# Designing an antibody against a cupredoxin-domain protein: a walk through the changes

## The target and its site

Our target is a cupredoxin domain-containing protein from the bacterium Thalassomonas. Cupredoxins are compact, beta-rich folds, many of which hold copper.

Target sequence: MKTITALASLGLLLLSGLASAKQVEVSIYKKKFTPQQVVIAPGDTVIWRNKEKRQYHNVWFKQFSKEEPDIFFPGETFEQRFDKEGTYPYECGPHPKMTGTVIVKAG

The site combines two strand segments with several loops. It offers three kinds of surface. Arg49, Lys51, Lys53 and Arg54 are positively charged; Glu68, Asp70 and Glu76 are negatively charged; and Tyr56, Ile71, Phe72, Phe73, Pro74 and Pro94 give it greasy, partly aromatic ground.

The binder is an antibody Fv, with a heavy chain (HC) and a light chain (LC). Residues are numbered straight along each chain, not by an antibody scheme.

Starting design: VH: QVQLVQSGGEVKKPGASVKVSCKASGYTFTNYYISWVRQAPGQGLEWMGWIVPATGLTNYEQKFQGRVTMTTDTSTGTAYMELRSLTSDDTAVYYCARIGRIKVGKLQPLLIDVWGQGTTVTVSS VL: DIQLTQSPDSLAVSLGERATINCKSSQSFVQNKYFGNVLAWYQQKPGQPPKLLIYWASIRASGVPDRFSGSGSGTDFTLTISSLQAEDVAVYYCQQLHNMMYTFGGGTKVDIK

Predicted structure:
């Protein structure tokens, strides 16, 4: 009687496998993260794109990393995949008043 | 081996435009900026601007704003610089150059690290 | 706008002697934890494109002989060739990166006396 168990397991795997990970872009311009807050699902990726003419930035999740990340320059990107539900506030190290938040929750 | 190979020399009349090409090889083209620098005969180096190949974002030195257009073709790994409304003052060797990064601890200077061979543009009536 | 003034315009030095080239910036350069001292030196031999010698005022680029050294801070910077060789005949340029823009000095021609 393995056929019923296989169909139920296959049906659950197929439903969960239909969702695909997505990428969400946050623009960095005039010392602002836009959108300032993003809501994503586990497995999604956020891409920060530096759209400044001349200003460098970074994305620092101080609550989760004591080491400040590298800066990136105009036209460069930083990306981060998020696998775990939670709230991830961040700031720009060079500009501590530049803040944003990634919220990861099941849809 | 990282190389930047530029198009051949050109002779132009005042009022014309020139478009210089710069073929990159030996590295991932979209990971590095391309800068353009010129040098008039017997003169020093003059920075013109840079382009980010991945996005097309440009920054031009004020002197060239409105007369210069920098573009790239990422499918061929080629950068282009077009200078319009030429005068005899634009006679120079034009260099493309790669802007690299050197990380030392947290510090990341943007350095012009690899230069093309140069393209001579002569503007004469 | 940053201006870089090099001195002297030209310099003749005997083989094996010390060559000293100065570069002055119109504004004080202040190092921070994200940028080092972003002054560089380039060598341009006759008929060739420039070649990076020194970055961050004092760090030799890969393959540069140790007779080349850089020093300085603030507005005053120096390139020194401790013992001039024949292959060092070139024009030397300082260069500064400020606010994502590059500025070159006017150059110093070094010849053998």

Every structure and every effect on binding described here is computed from models, and none has been tested at the bench. Each trial modifies the best design so far, which I call the baseline.

## Trial 1: HC T55D and HC K103R

Two changes come together. HC Thr55, in CDR-H2, lies at the edge of the contact, just grazing the target's Arg49 and Gly75. HC Lys103, in CDR-H3, forms a salt bridge with the target's Asp70. The first change introduces a negative charge; the second swaps one positive side chain for another.

The calculation favors the pair, a clear predicted gain, and the new design becomes the baseline. HC Asp55 still only grazes Arg49 and Gly75, while HC Arg103 has no steady contact in this model. Elsewhere, the backbone of HC Thr30 gains a hydrogen bond to the backbone of target Met1. A negative charge near Arg49 is plausibly helpful, but the two changes are not separated, so neither earns the credit alone.

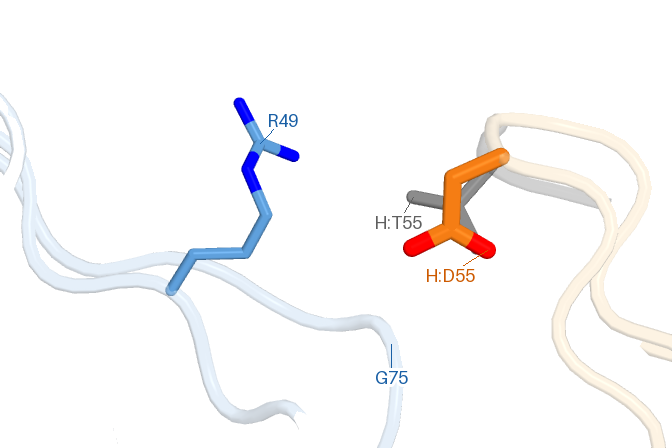
Close-up of HC T55D, with the old side chain in gray, the new one in orange, and target residues Arg49 and Gly75 in blue. Throughout, dashed lines are the polar contacts of just the one model drawn; the text goes by what most predictions agree on, which may be fewer bonds.

## Trial 2: HC P109T

HC Pro109 sits in CDR-H3 and has no steady contact with the target. The change replaces a rigid, ring-closed residue with a small polar one.

By the model, this design is more likely to bind, and it is carried forward. HC Thr109 itself only skims the target's Phe73. More happens next door: HC Gln108 now packs against Ile71 and Phe73, and the LC Tyr34 side chain hydrogen-bonds to the backbone of Gly93. The HC Thr30 bond to Met1 disappears, as does packing of HC Val52 on Met1. Losing proline's restraint may let the loop settle better, though that is an inference.

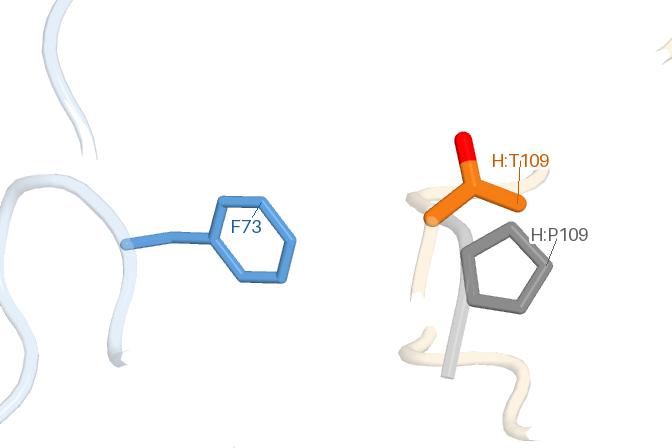
Close-up of HC P109T, with target residue Phe73.

## Trial 3: HC N31S

HC Asn31 is in CDR-H1, near the target's Met1 and Lys2 but without a steady contact. Serine is smaller and still polar.

The calculation sees no real difference, so the baseline stays as it was. HC Ser31 makes no steady contact either, and HC Gln108 loses its packing on Asp70. A modest change at a position that holds nothing firmly would be expected to matter little.

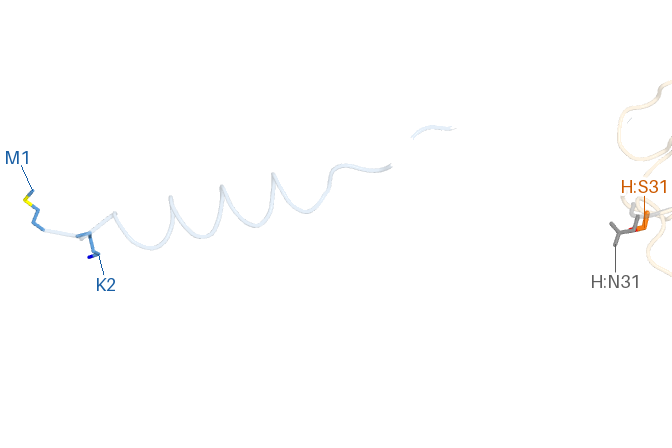
Close-up of HC N31S, with target residues Met1 and Lys2.

## Trial 4: HC T30I and HC Y32N

Both changes fall in CDR-H1. Neither HC Thr30 nor HC Tyr32 has a steady target contact in the baseline. One position becomes greasier, while the other gives up an aromatic ring for a small polar group.

Predicted binding is essentially unchanged, and the baseline is kept. HC Ile30 and HC Asn32 find no steady partner, and the packing of HC Gln108 on Asp70 is again missing. The likely reading is that both side chains sit outside the working contact, although a paired trial could hide small opposing effects.

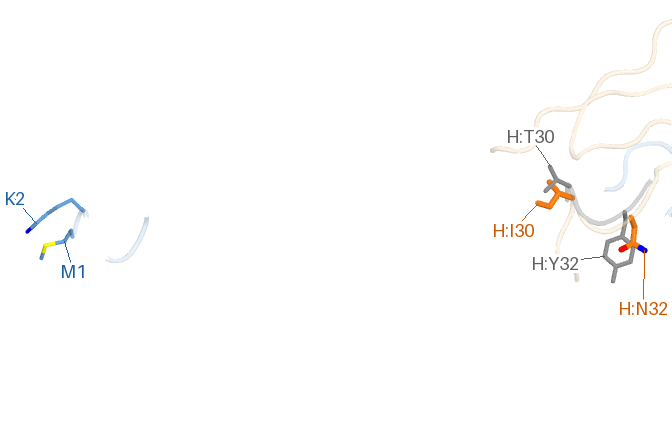
Close-up of HC Y32N and HC T30I, with target residues Met1 and Lys2.

## Trial 5: HC Y33N

Still in CDR-H1, HC Tyr33 uses its side chain to hydrogen-bond to the backbone of the target's Pro74. Asparagine can also hydrogen-bond, but it is much smaller and has no ring.

This change is strongly disfavored by the calculation, and the baseline stands. HC Asn33 does keep a hydrogen bond to the Pro74 backbone, yet the modeled pose shifts. Gone are the packing of HC Leu57 on Pro74, the packing of HC Gln108 on Ile71, and the LC Tyr34 bond to the Gly93 backbone. Since the hydrogen bond survives, the missing aromatic bulk is the likelier cause.

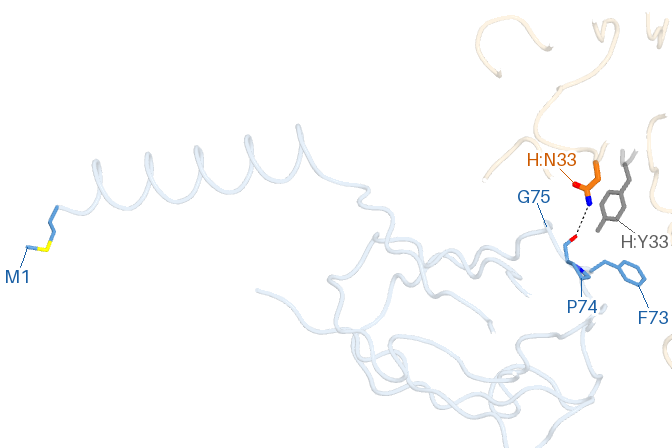
Close-up of HC Y33N, with target residues Met1, Phe73, Pro74 and Gly75.

## Trial 6: LC L97F

Now to the light chain. LC Leu97 is in CDR-L3 and makes no steady contact with the target. Phenylalanine stays hydrophobic but brings a larger, aromatic side chain.

The result is a predicted gain, and this design becomes the baseline. LC Phe97 packs against the target's Phe73. Around it, LC Phe35 adds packing on Ile71, HC Arg103 packs on Asp70, and the HC Gln108 side chain hydrogen-bonds to the Ile71 backbone. The LC Tyr34 bond to Gly93 is lost. A plausible reason is that the larger aromatic group reaches a greasy surface that leucine does not.

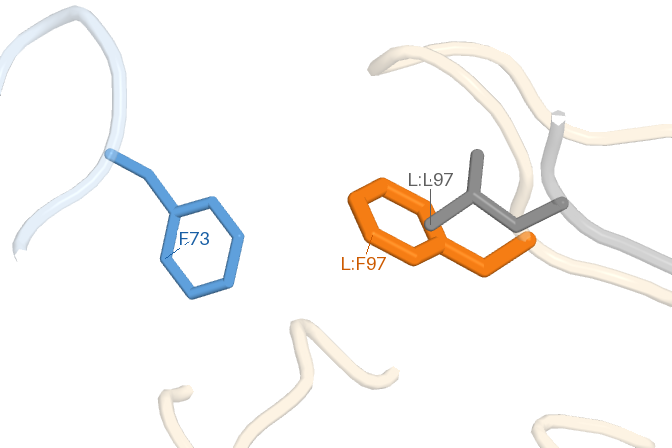
Close-up of LC L97F, with target residue Phe73.

## Trial 7: HC Q108F and LC F35V

Here one aromatic ring arrives as another leaves. HC Gln108, in CDR-H3, packs on the target's Asp70, Ile71 and Phe73, and its side chain bonds to the Ile71 backbone. LC Phe35, in CDR-L1, packs on Tyr56, Ile71 and Phe73.

The pair is favored by the calculation, and it replaces the baseline. HC Phe108 packs on the same three residues but gives up the hydrogen bond. LC Val35 holds on to Tyr56 and Phe73 and lets go of Ile71, while HC Arg103 no longer packs on Asp70. A hydrophobic ring at HC 108 suits Ile71 and Phe73, which may outweigh the lost bond; still, the gain belongs to the pair.

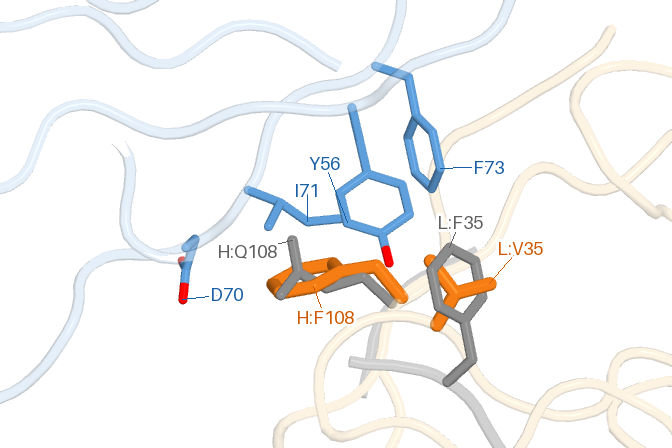
Close-up of HC Q108F and LC F35V, with target residues Tyr56, Asp70, Ile71 and Phe73.

## Trial 8: HC R101G and LC Y34E

Both positions are busy. HC Arg101, in CDR-H3, packs on the target's Met1, hydrogen-bonds through its side chain to the Ile71 backbone, and forms a salt bridge with Glu76. LC Tyr34, in CDR-L1, packs on Tyr56, Glu68, Ile71 and Pro94 and hydrogen-bonds to Glu68. Glycine removes one side chain entirely; glutamate puts a negative charge in place of the other.

The model predicts a large loss, and the baseline remains. It also cannot place the altered antibody with confidence, so there are no new contacts to interpret. Losing a positive charge near Glu76 and adding a negative one near Glu68 both look unfavorable, but this trial cannot divide the blame.

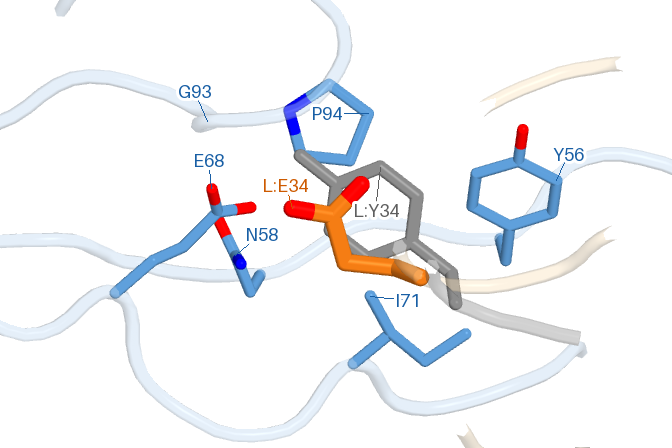
Close-up of LC Y34E, with target residues Tyr56, Asn58, Glu68, Ile71, Gly93 and Pro94.

## Trial 9: HC T30V

We return to CDR-H1, where HC Thr30 now lightly brushes the target's Met1. Valine is similar in size but lacks the hydroxyl group.

By the model, the two designs are equally likely to bind, and the baseline does not move. HC Val30 has no steady contact. So slight a touch probably contributes little to begin with.

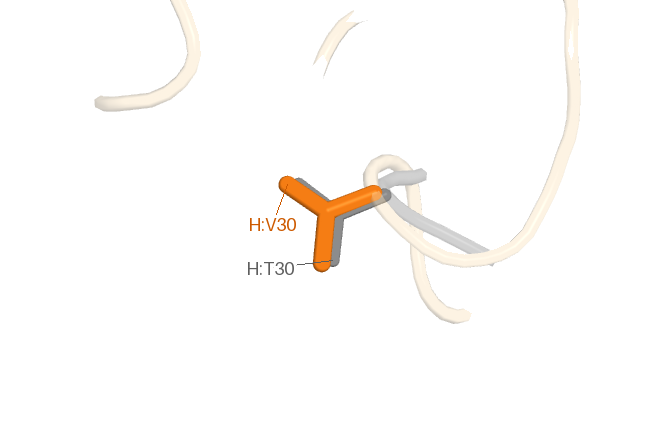
Close-up of HC T30V, where no target residue is close enough to be drawn.

## Trial 10: LC Y34R

LC Tyr34 is changed by itself this time, to a long, positively charged residue. The tyrosine packs on the target's Tyr56, Glu68, Ile71 and Pro94 and hydrogen-bonds to Glu68. With acidic residues nearby, would arginine do as well?

The calculation disfavors it, a definite predicted loss, and tyrosine stays in the baseline. LC Arg34 does find partners: a salt bridge with Asp70, a side-chain bond to the Pro69 backbone, and packing on Tyr56 and Ile71. HC Arg101 also packs on Glu76, and LC Asn32 on Tyr56. Yet contact with Glu68 and Pro94 is gone, and the new charge pairing apparently does not make up for the aromatic ring.

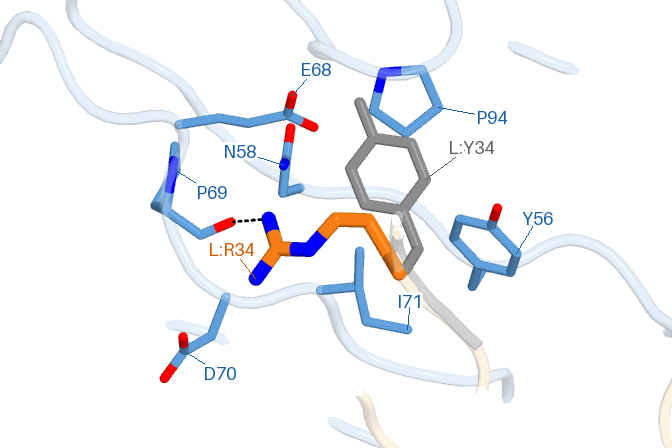
Close-up of LC Y34R, with target residues Tyr56, Asn58, Glu68, Pro69, Asp70, Ile71 and Pro94.

## Trial 11: HC N31Y and HC L110I

HC Asn31, in CDR-H1, just brushes the target's Met1 and Lys2. HC Leu110, in CDR-H3, packs on Phe73. The first becomes large and aromatic; the second keeps its size and greasiness but changes shape.

Together they bring a large predicted loss, so the baseline holds. HC Tyr31 has no steady contact, and HC Ile110 still packs on Phe73. The listed contacts do not explain so big a drop, and the pair leaves its source open.

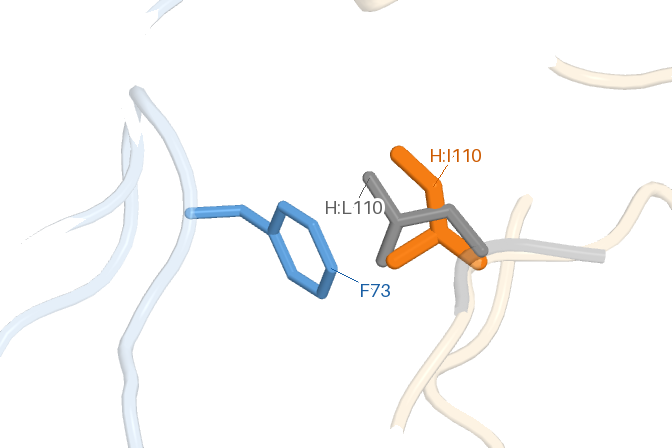
Close-up of HC L110I, with target residue Phe73.

## Trial 12: HC L110F

HC Leu110 changes alone here, again from its place against the target's Phe73. Phenylalanine offers a bigger, aromatic surface to an aromatic neighbor.

The model finds this design far less likely to bind, and leucine is retained. HC Phe110 packs on Phe73, and HC Arg101 now does too. But LC Phe97 loses its packing there, the HC Asp55 salt bridge with Arg49 breaks, and the HC Asn59 side chain drops its bond to the Lys53 backbone. Crowding by the larger ring is a reasonable inference.

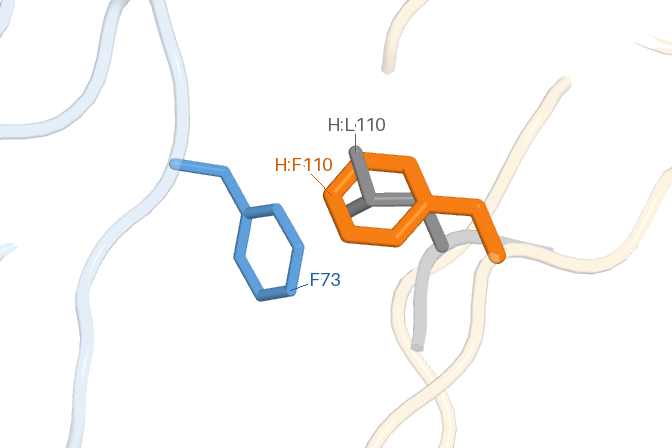
Close-up of HC L110F, with target residue Phe73.

## Trial 13: LC N99E

LC Asn99, in CDR-L3, packs on the target's Arg54 and hydrogen-bonds to it through its own backbone. Glutamate adds a negative charge facing that positive residue.

Predicted binding comes out level, and the baseline is unchanged. LC Glu99 forms a salt bridge with Arg54, in place of the earlier packing and backbone bond. One set of contacts seems to have been exchanged for another of similar worth.

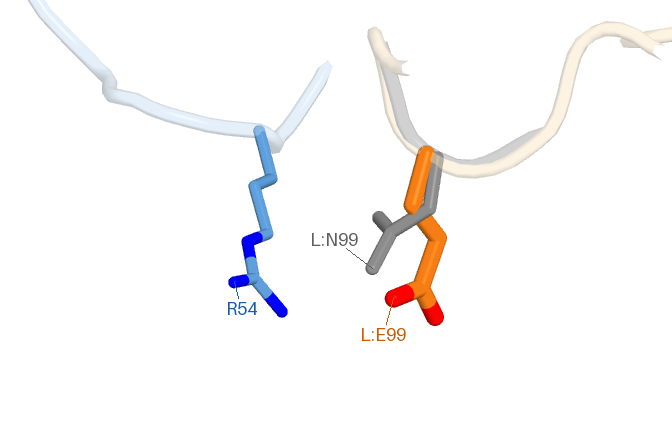
Close-up of LC N99E, with target residue Arg54.

## Trial 14: LC V35I

LC Val35, in CDR-L1, packs on the target's Tyr56 and Phe73. Isoleucine is slightly larger and equally hydrophobic.

The calculation neither favors nor disfavors the change, and valine stays. LC Ile35 packs on the same two residues, so the similar result is unsurprising: the chemistry has hardly altered.

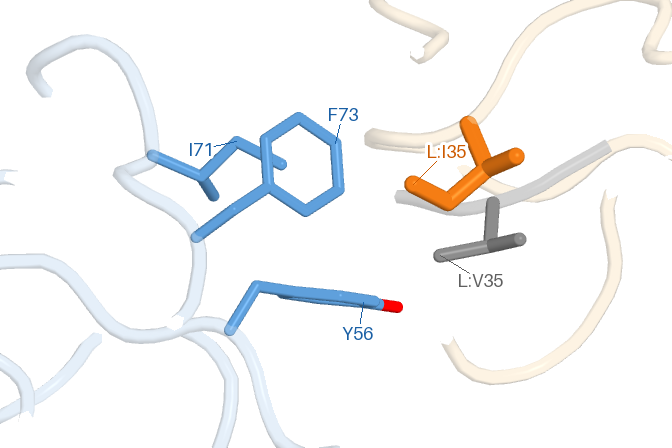
Close-up of LC V35I, with target residues Tyr56, Ile71 and Phe73.

## Trial 15: HC N31F

HC Asn31, which brushes the target's Met1 and Lys2, changes by itself to a large hydrophobic ring.

No meaningful difference is predicted, and the baseline stays. HC Phe31 gains no steady contact. Apparently this spot tolerates bulk without rewarding it.

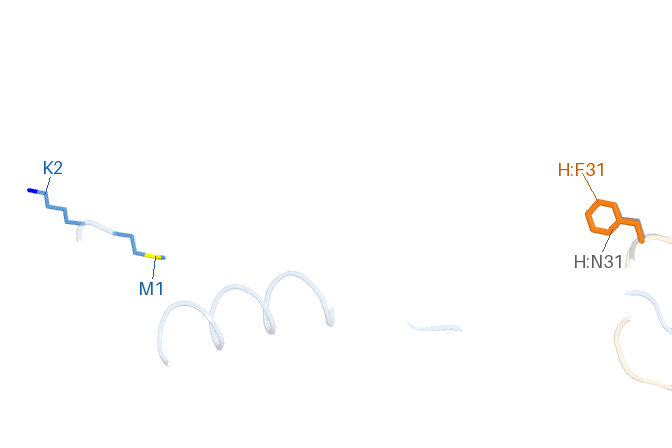
Close-up of HC N31F, with target residues Met1 and Lys2.

## The best design

The overall best is the design from Trial 7. It carries HC T55D, K103R, P109T and Q108F, together with LC F35V and L97F, and its predicted binding is far better than the starting design's.

Best design: VH: QVQLVQSGGEVKKPGASVKVSCKASGYTFTNYYISWVRQAPGQGLEWMGWIVPADGLTNYEQKFQGRVTMTTDTSTGTAYMELRSLTSDDTAVYYCARIGRIRVGKLFTLLIDVWGQGTTVTVSS VL: DIQLTQSPDSLAVSLGERATINCKSSQSFVQNKYVGNVLAWYQQKPGQPPKLLIYWASIRASGVPDRFSGSGSGTDFTLTISSLQAEDVAVYYCQQFHNMMYTFGGGTKVDIK

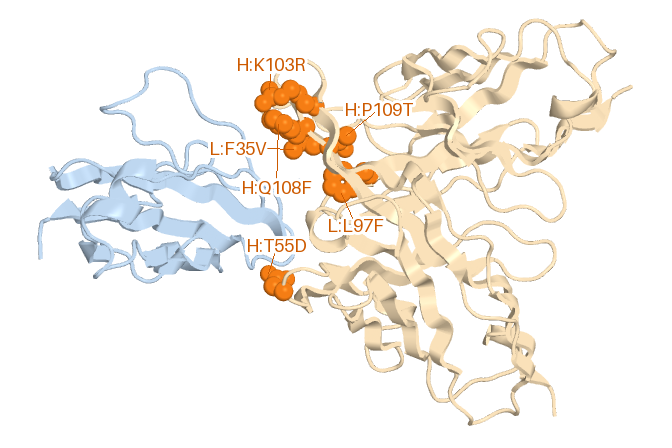
The whole final complex, with the target in pale blue, the binder in pale orange, and the side chains that differ from the start shown as orange spheres.

## What this target wants from a binder

The predictions favor a hydrophobic center around the target's Phe73. Phenylalanine at LC 97 is the best-supported piece, since it was tried alone. Phenylalanine at HC 108 also looks suitable, but it arrived with LC F35V. LC 35 accepts valine or isoleucine equally. HC 110 is exacting: leucine is preferred, phenylalanine costs a great deal, and isoleucine is suspect, though it was tried only alongside N31Y. As N31F alone is neutral, suspicion leans toward the isoleucine without proving it.

Two tyrosines deserve protection. At HC 33, beside Pro74, asparagine is predicted to be very costly even though it keeps the hydrogen bond. At LC 34, which meets Tyr56, Glu68, Ile71 and Pro94, arginine is disfavored, and glutamate appeared only in a failing pair.

Around this center, matching charges make sense. In the best model, HC Asp55 pairs with Arg49, HC Arg103 with Asp70, and HC Arg101 with Glu76. Their separate contributions remain untested, so keeping them is a cautious preference. At LC 99, facing Arg54, asparagine and glutamate are predicted to serve equally well.

HC 30 and 31 have little influence in the changes tried alone, so they offer freedom more than opportunity. At HC 109, threonine is favored over proline. What the predictions advise against is trimming the aromatic side chain at HC 33, replacing the one at LC 34 with a charge, or enlarging HC Leu110.